A tryptophan at the start of a helix, with a histidine and a tyrosine close by, marks the site addressed here on an ArsR family transcriptional regulator from a Candidatus Woesearchaeota archaeon. The binder is an antibody Fv. All structures and binding effects described are computed, and none of the designs has been made or assayed.

Target sequence: MSKYKEMILSVLSKTGIKSTNEILEELQKKANKVINWHALYRVLMELQSEGKIERLESKAGFFWKKK

Starting design: VH: QVQLPESGPRLVKPSETLSLTCSVSGESISNSDSYWTWIRQHPGKGLEWIGNIYYDGSTKYSPSLKTRLTISIDTSKNQFYLRLNSATAADTAVYYCARGLQKYAEGNWIPLGIDVWGQGTTVTVSS VL: DIVMTQSPLSLPVTPGEPASISCRSSQSYDDSDEFSSADWYLQKPGQSPQLLIYLKSDRASGVPDRFSGSGSGTYFTLKISRVEAEDVGVYYCMQKTDDTSTFGQGTKVEIK

Co-folded model of the target and the binder:
């Protein structure tokens, strides 16, 4: 299991949206380490498939919010 | 409407090169939102990925076929090609060309699935 | 290198009932920096494959909402909430990474 799932859920909300880069920045600050963008994206897709978060697609990229 | 007819010889002799063409219509092969792929299906078996070619000419190949495999693109003809050297009977299959979608997001390419498939062409490798 | 193992390989179904197909990757990405996603394809008898699900859970255009996908770790699932006669065929999962794509061996769904 990805060790960052709970931390991701803590930085998301049901009312606001965040890009993958915004989530990445917040996680790196909280974990005090460099985190790979694709590794984060893989965990975000997993949380979405579990019904815990929602992906919103735009021309600017993918955005995420808590369900 | 995107269409992807495959063409090429249906019979190939062992040790010779298997060569196929995919003619793309309804979309420019240079569209960065798409990548182009070859997949095959042996008689009575499942799907096997062969390789991809991208709009910038870069390729990714199945490790099992890599040493014999070339995928190439001709933007002026809106076609991409499969060449598989040193054919054996094990290369007998239905060959599909297909379009994969991709999206550039936040500095990264994300593949979105293989959404348009050709009708397939049967190639037999036999003496 | 990567092996995708589908279960079951044969799935006889009764129309109106649910069905579930699983796919397991031989390689865990829990600690990997590599991109990984999962797709599902259906090949109806005599036809080319068609995309059902991409990125683990997204339905392709025109795919009915009775089809749903999910995945956690190395394990991926396709569910059909109410099977219809037109759903017969062979279902394939595919895992895509930065460098490779790998199909599962297929699950044949047929009316019993």
């Amino acid at each position: 299991m990805s060790k960052y799932k709970e931390m991701i859920l803590s930085v998301l909300s049901k009312t606001g949206i965040k890009s993958t880069n915004e989530i990445l920045e917040e996680l790196q600050k909280k974990a005090n380490k460099v985190i790979n963008w694709h590794a984060l994206y893989r965990v975000l897709m997993e949380l979405q498939s579990e019904g815990k978060i929602e992906r919103l697609e735009s021309k600017a990229g993918f955005f995420w919010k808590k369900k | 409407q995107v269409q992807l007819p495959e063409s090429g010889p249906r019979l190939v002799k062992p040790s010779e090169t298997l060569s196929l063409t995919c003619s793309v219509s309804g979309e420019s092969i240079s569209n960065s939102d798409s990548y182009w792929t070859w997949i095959r299906q042996h008689p009575g078996k499942g799907l096997e990925w062969i390789g991809n070619i991208y709009y910038d000419g870069s390729t990714k190949y199945s490790p099992s076929l890599k040493t014999r495999l070339t995928i190439s693109i001709d933007t002026s003809k809106n076609q991409f090609y499969l060449r598989l050297n040193s054919a054996t009977a094990a290369d007998t299959a239905v060959y599909y060309c297909a379009r994969g979608l991709q999206k550039y997001a936040e500095g990264n390419w994300i593949p979105l699935g293989i959404d348009v498939w050709g009708q397939g062409t049967t190639v037999t490798v036999s003496s | 290198d990567i092996v995708m193992t589908q279960s079951p390989l044969s799935l006889p179904v009764t129309p109106g009932e649910p069905a579930s197909i699983s796919c397991r990757s031989s390689q865990s990405y829990d600690d990997s920096d590599e991109f990984s996603s999962a797709d599902w394809y259906l090949q109806k008898p005599g036809q080319s494959p068609q995309l059902l699900i991409y990125l683990k859970s997204d339905r392709a255009s025109g795919v009915p909402d009775r089809f749903s996908g999910s995945g956690s770790g190395t394990y991926f699932t396709l569910k059909i909430s109410r099977v219809e006669a037109e759903d017969v065929g062979v279902y394939y999962c595919m895992q895509k990474t930065d460098d490779t794509s790998t199909f599962g061996q297929g699950t044949k769904v047929e009316i019993k």

Numbering is sequential along each chain. Binder residues are marked heavy or light, and unmarked residues belong to the target. Initially, CDR-H3 lies against the tryptophan, W37, and reaches S19 to N21, E57 and F62. The light chain follows the helix from H38 to S49. Each candidate is compared with the parent, the best design up to that point, and its substitutions are kept only if it takes the parent's place.

The first candidate combines K to R at heavy position 103 with E to R at heavy position 106. It scores below the parent. Heavy K103 forms a salt bridge with E57, while heavy E106 hydrogen-bonds to S19, T20 and N21, including the backbone of the last two. The candidate has no reliable pose, but the charge reversal is the likelier cause, since backbone amides at the start of a helix suit a carboxylate.

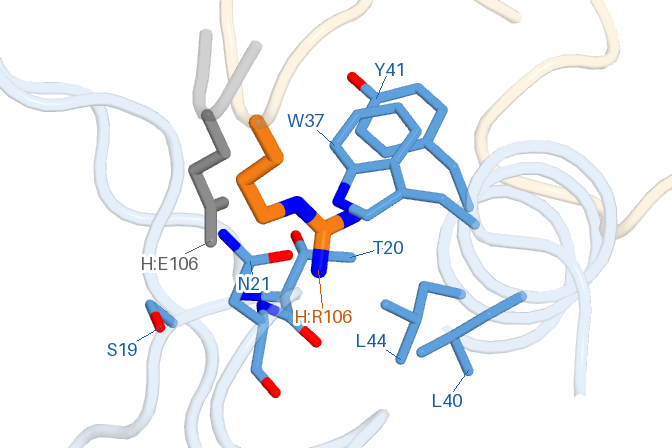
E to R at heavy position 106, overlaid on the parent's pose near S19, T20, N21 and W37, with the old side chain gray, the new one orange and target residues blue. Dashes in these pictures mark polar contacts in a single prediction; some don't hold up in repeat predictions, and the text doesn't count them.

The next substitution is D to W at light position 30, and its predicted effect is negative. Light D30 sits near the like charge of E46, so removing it might seem helpful. Yet the model cannot place this variant with confidence. The indole may be too bulky, though no contact establishes this.

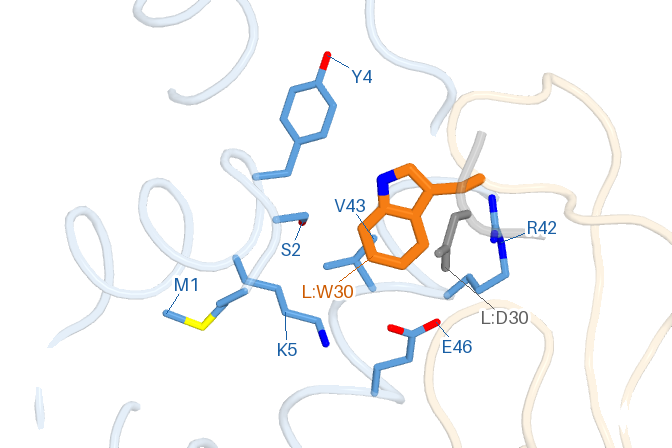
D to W at light position 30, with M1, S2, R42 and E46.

Three heavy substitutions follow: K to G at position 103, N to Q at position 108 and I to P at position 110. The candidate underperforms in silico. In the parent, heavy N108 rests on W37 and H38, and heavy I110 on W37, Y41 and F62. Glycine cannot keep the salt bridge to E57, and proline may distort the loop, but the pose is too uncertain to apportion the loss.

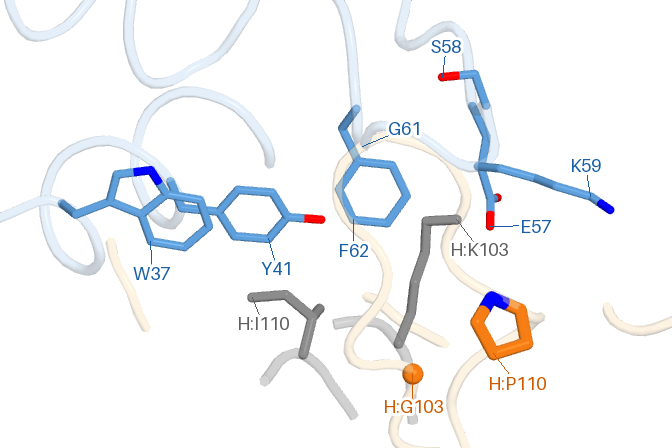
K to G at heavy position 103 and I to P at heavy position 110, overlaid on the parent's pose by W37, Y41, E57 and F62.

Another candidate carries K to W at heavy position 103, N to T at heavy position 108, K to Y at light position 56 and S to R at light position 57. It scores below the parent, with no dependable pose. Tryptophan removes the charge facing E57. Tyrosine and arginine add bulk where light K56 lies on M45 and light S57 hydrogen-bonds to Q48, so several causes are plausible.

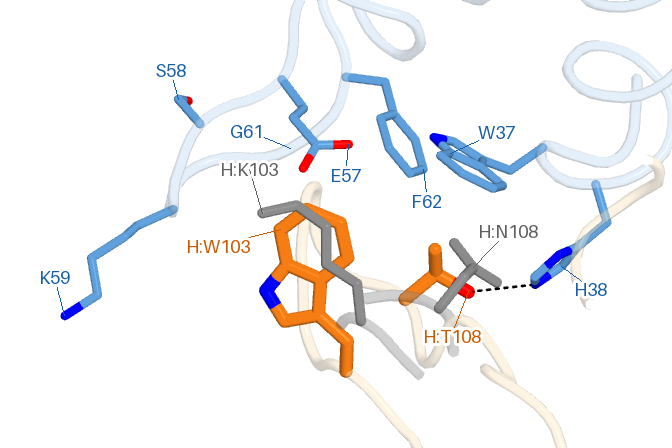
K to W at heavy position 103 and N to T at heavy position 108, with W37, H38, E57 and F62.

For E to N at heavy position 106, made alone, the predicted effect is negative. Asparagine can still form hydrogen bonds, but it is shorter and neutral, and the complex is no longer modelled confidently. The network with S19, T20 and N21 probably depends on the reach of glutamate, its charge, or both.

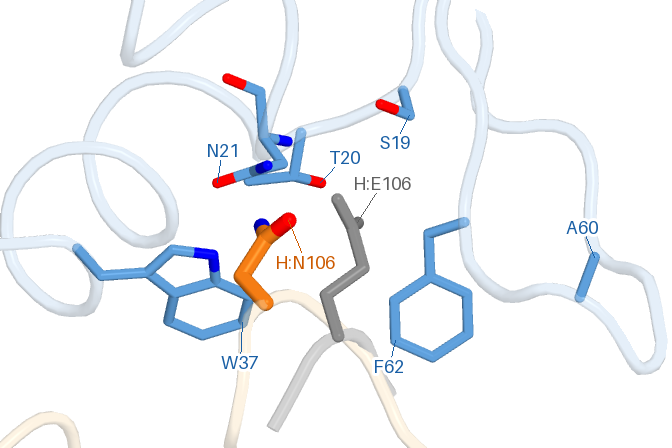
E to N at heavy position 106, with S19, T20, N21 and W37.

With D to Y at light position 58, the design underperforms in silico. Light D58 hydrogen-bonds to Q48 and forms a salt bridge with R55. Tyrosine cannot supply that charge, which may explain why no convincing pose emerges.

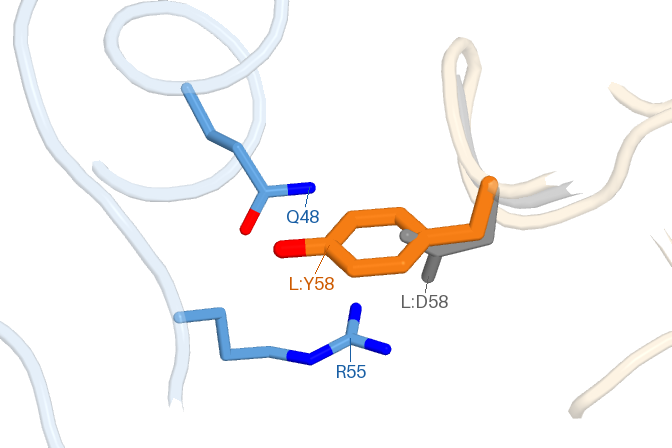
D to Y at light position 58, overlaid on the parent's pose beside Q48 and R55.

K to R at heavy position 103 is next paired with S to T at light position 36. This candidate scores above the parent and replaces it. Heavy R103 keeps the salt bridge with E57, the hydrogen bond to the S58 backbone and the packing on F62. Light T36, like the serine, only grazes R42 and M45, but nearby light D33 gains hydrogen bonds to N36 and H38. Neither substitution can be credited alone, although the result suggests that the first candidate suffered from its arginine at heavy position 106.

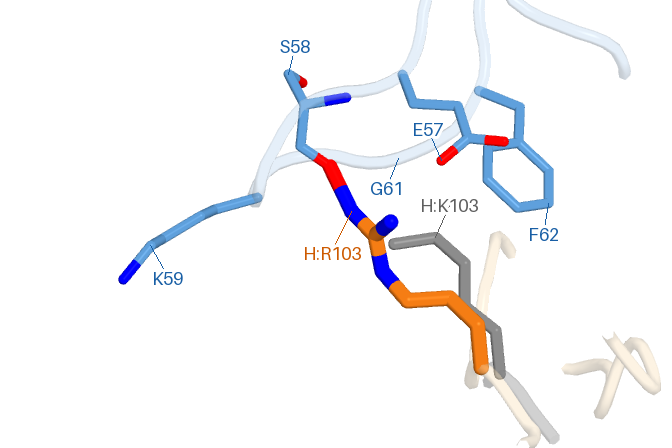
K to R at heavy position 103, with E57, S58, G61 and F62.

The following candidate has R to D at heavy position 103, F to L at light position 35 and T to Y at light position 36. The predicted effect is strongly negative. Aspartate would set a like charge against E57, and leucine removes the ring that lies across H38, Y41 and M45. Tyrosine may also crowd the helix. Without a trustworthy pose, these remain inferences.

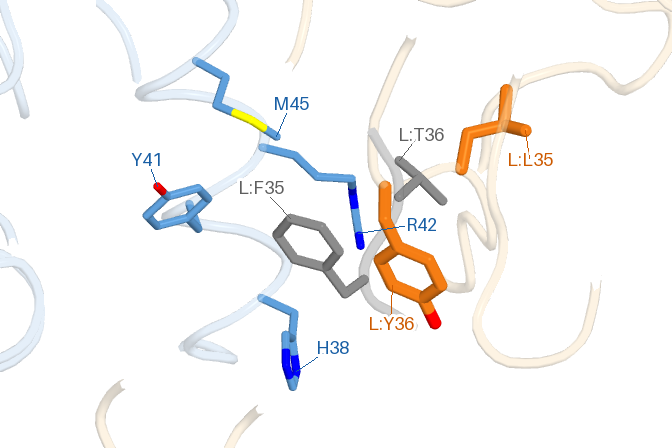
F to L at light position 35 and T to Y at light position 36, overlaid on the parent's pose by H38, Y41, R42 and M45.

Combining E to D at heavy position 106 with S to R at light position 32 gives a design that scores far below the parent and cannot be placed reliably. Aspartate keeps the charge but may fall short of S19, T20 and N21. Light S32 hydrogen-bonds to R42 through its backbone, so an arginine there could bring like charges together. Either could account for the drop.

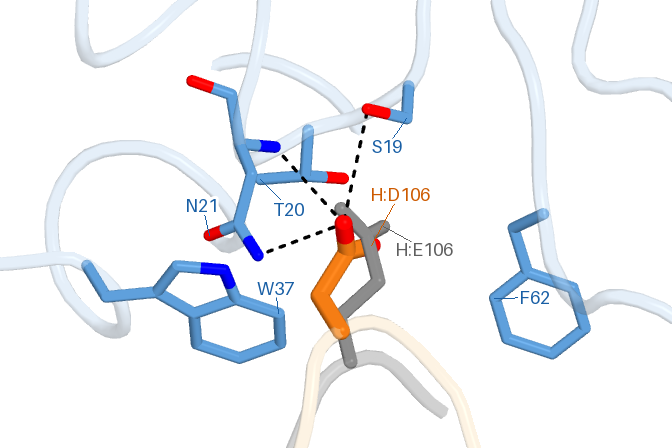
E to D at heavy position 106, with S19, T20, N21 and W37.

Next come N to Y at heavy position 108, Y to L at light position 29 and S to V at light position 57. Together they underperform in silico, leaving the pose unresolved. In this parent, heavy N108 hydrogen-bonds to H38, a bond that the much longer tyrosine may be unable to make. Valine lacks the hydroxyl that light S57 offers Q48. Light Y29 reaches R42 through its backbone, which leucine could in principle still do.

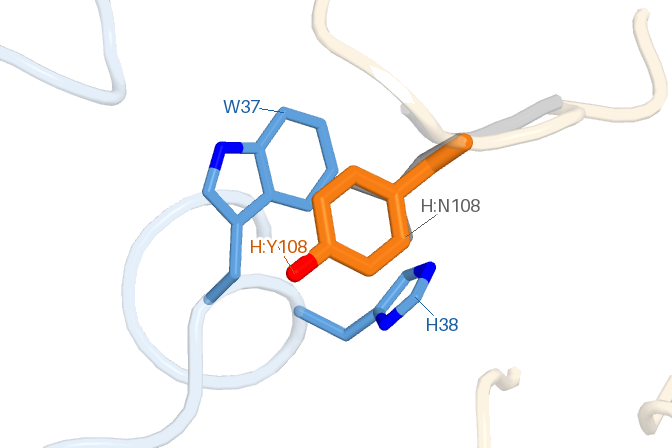
N to Y at heavy position 108, with W37 and H38.

R to W at heavy position 103 is joined by three light substitutions: Y to E at position 29, S to W at position 32 and F to T at position 35. The candidate scores far below the parent. It gives up both the cation facing E57 and the ring against Y41, and alters CDR-L1 where its backbone meets R42. No credible pose is available to separate these effects.

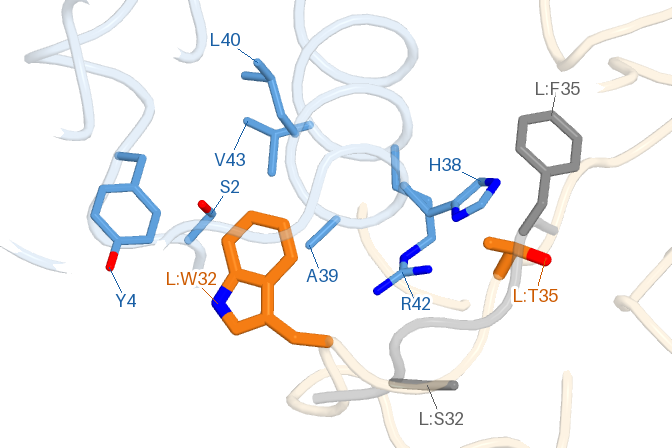
S to W at light position 32 and F to T at light position 35, overlaid on the parent's pose near Y4, H38 and R42.

A further set comprises N to T at heavy position 108, I to Y at heavy position 110, Y to F at light position 29 and Y to F at light position 54. The predicted effect is strongly negative, and the placement is uncertain. Tyrosine may not fit where heavy I110 nestles among W37, Y41 and F62, and threonine may not reach H38. The light substitutions each remove only a hydroxyl, and light Y54 has only marginal contact with R55.

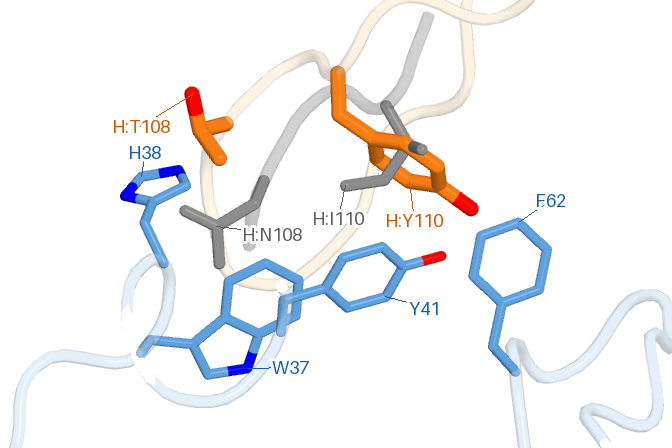
I to Y at heavy position 110 and N to T at heavy position 108, overlaid on the parent's pose by W37, H38, Y41 and F62.

On its own, N to H at heavy position 108 outperforms the parent in silico and is carried forward. Heavy H108 retains the packing on W37 and the hydrogen bond to H38, and also packs against H38. A compact polar ring seems to serve both roles. Elsewhere, light S72 gains a hydrogen bond to E46, while light K56 trades a salt bridge with E46 for contact with S49. Light D33 loses its bond to N36, and light F35 its contact with M45.

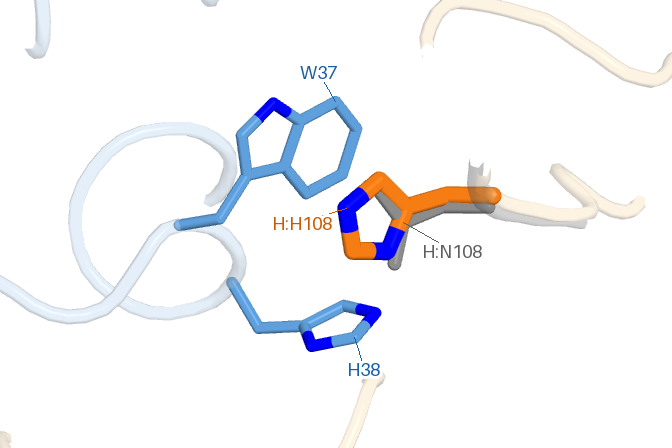
N to H at heavy position 108, with W37 and H38.

The next candidate introduces L to G at heavy position 112, D to N at light position 30 and S to W at light position 32. It scores below the parent. Light W32 finds a hydrophobic patch formed by Y4, I8, L27, I35 and L40, but the pose shifts. Light N30 no longer rests on M1, and heavy G112 loses the slight contact that leucine had with F62. Hydrogen bonds from heavy H108 to H38 and from light Y29 to R42 disappear, and light K56 approaches the like charge of R42. The new packing apparently does not make up for the disruption.

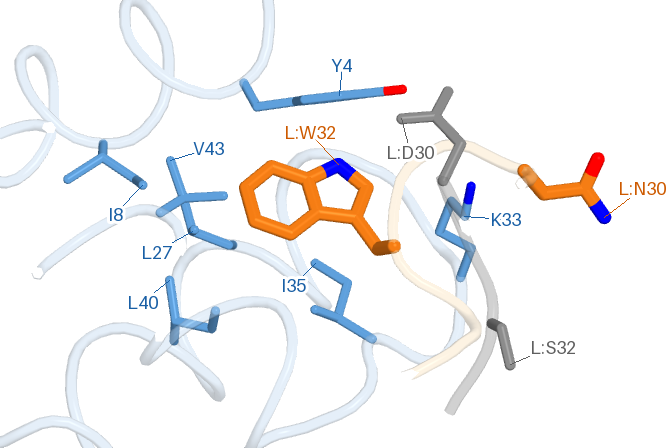
S to W at light position 32 and D to N at light position 30, with the old binder overlaid on the new pose near Y4, I8, L27, I35 and L40.

For Y to V at light position 29 with D to K at light position 33, the predicted effect is strongly negative. The parent's light Y29 lies against R42, and light D33 contacts N36 and H38. Valine offers less surface, and lysine brings a positive charge toward a helix bearing R42. Both explanations are tentative, as the model settles on no firm pose.

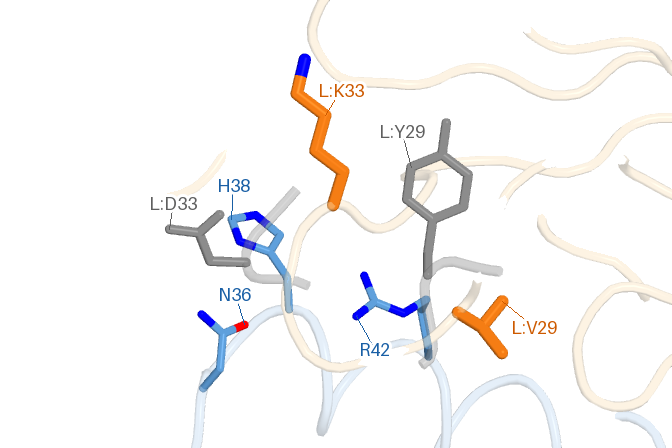
D to K at light position 33 and Y to V at light position 29, overlaid on the parent's pose by N36, H38 and R42.

The single substitution I to V at heavy position 110 underperforms in silico. Valine still packs on W37, Y41 and F62, though with one carbon fewer it may fill the space less well. Heavy H108 loses its hydrogen bond to H38 and light K56 its contact with S49, while the light G73 backbone gains a bond to E46.

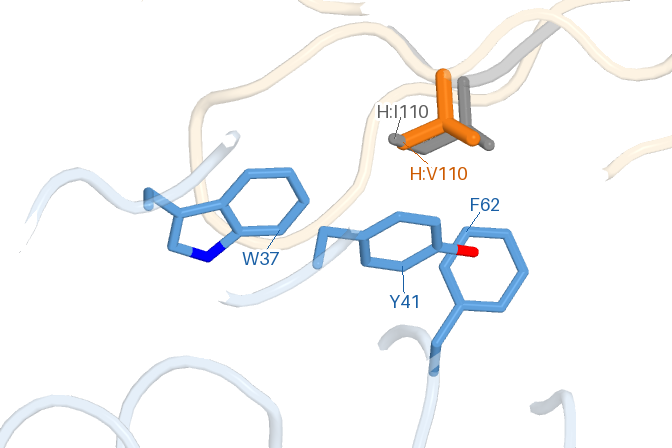
I to V at heavy position 110, with W37, Y41 and F62.

I to V at heavy position 110 then appears with A to S at heavy position 105, L to G at light position 55 and K to I at light position 56. The combination scores above the parent and succeeds it. Heavy S105 still packs on F62 and adds a hydrogen bond to its backbone. Light G55 largely withdraws from M45, while light I56 spreads over M45, E46 and S49. Light S57 and light S72 lose their hydrogen bonds to Q48 and E46. Valine keeps its aromatic neighbours, but since it scored lower alone, the gain probably comes from the other substitutions or from the combination.

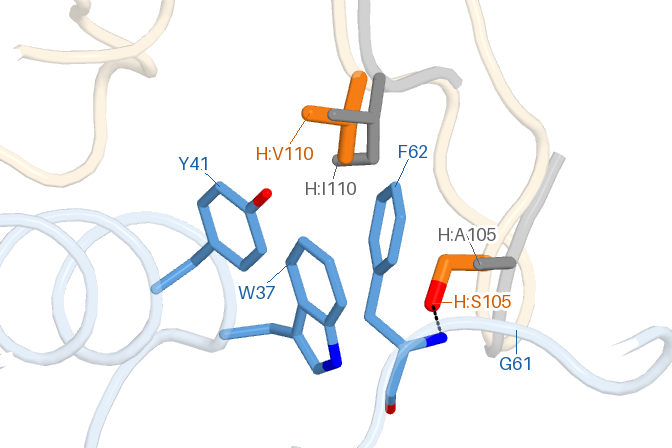
I to V at heavy position 110 and A to S at heavy position 105, with W37, Y41, G61 and F62.

Another candidate makes three light substitutions: Y to L at position 29, D to E at position 30 and A to I at position 38. The predicted effect is positive, and all are retained. Light D30 hydrogen-bonds to the backbone of M1 and S2, whereas light E30 engages both the backbone and side chain of S2, despite lying near E46. Light L29 scarcely meets R42, which loses its bonds to the backbone at light positions 29 and 34 and gains one to light G73. Light position 38 has no stable target contact before or after. The contacts do not clearly explain the gain.

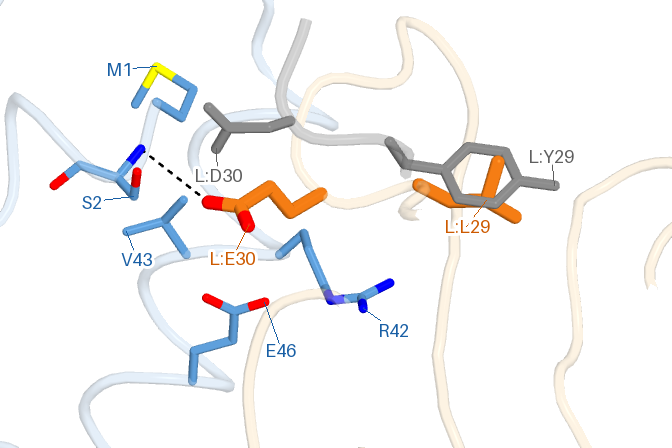
D to E at light position 30 and Y to L at light position 29, with M1, S2, R42 and E46.

This last parent is the best design overall. It scores far above the starting design, and its interface is predicted with confidence.

Final design: VH: QVQLPESGPRLVKPSETLSLTCSVSGESISNSDSYWTWIRQHPGKGLEWIGNIYYDGSTKYSPSLKTRLTISIDTSKNQFYLRLNSATAADTAVYYCARGLQRYSEGHWVPLGIDVWGQGTTVTVSS VL: DIVMTQSPLSLPVTPGEPASISCRSSQSLEDSDEFTSIDWYLQKPGQSPQLLIYGISDRASGVPDRFSGSGSGTYFTLKISRVEAEDVGVYYCMQKTDDTSTFGQGTKVEIK

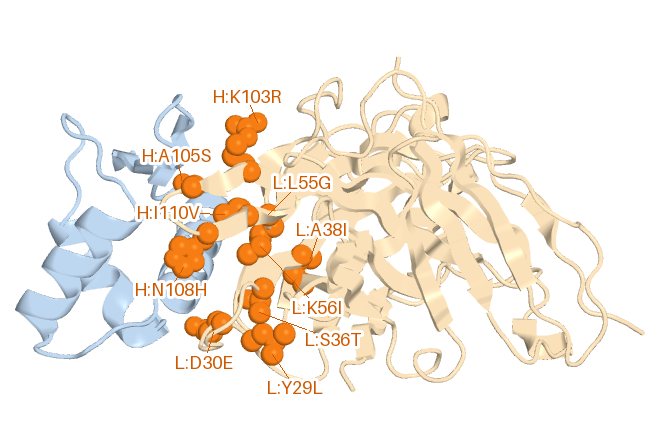
The final complex, with the target pale blue, the binder pale orange and the side chains that differ from the start as orange spheres.

The predictions favor a CDR-H3 with a charged anchor on either side: glutamate at heavy position 106 for S19, T20 and N21, and arginine or lysine at heavy position 103 for E57. They favor histidine at heavy position 108 against W37 and H38, and a branched aliphatic residue at heavy position 110 against Y41 and F62, with valine supported only in combination. Serine at heavy position 105 suits the F62 backbone, though it too was never tried alone.

On the light chain, the clearest predicted preference is for aspartate at position 58, facing Q48 and R55. The best model also has an acid at position 30 for S2, aspartate at 33 by H38, phenylalanine at 35 on Y41, threonine at 36 bonded to R42, isoleucine at 56 over M45 and serine at 57 bonded to Q48. Light framework positions 70 to 73, never varied, follow the helix along R42, E46 and S49. The predictions disfavor removing or reversing the anchoring charges and, less certainly, adding positive charge to CDR-L1 near R42. Every candidate that introduces a tryptophan or tyrosine scores below its parent, even the one that gains new hydrophobic packing.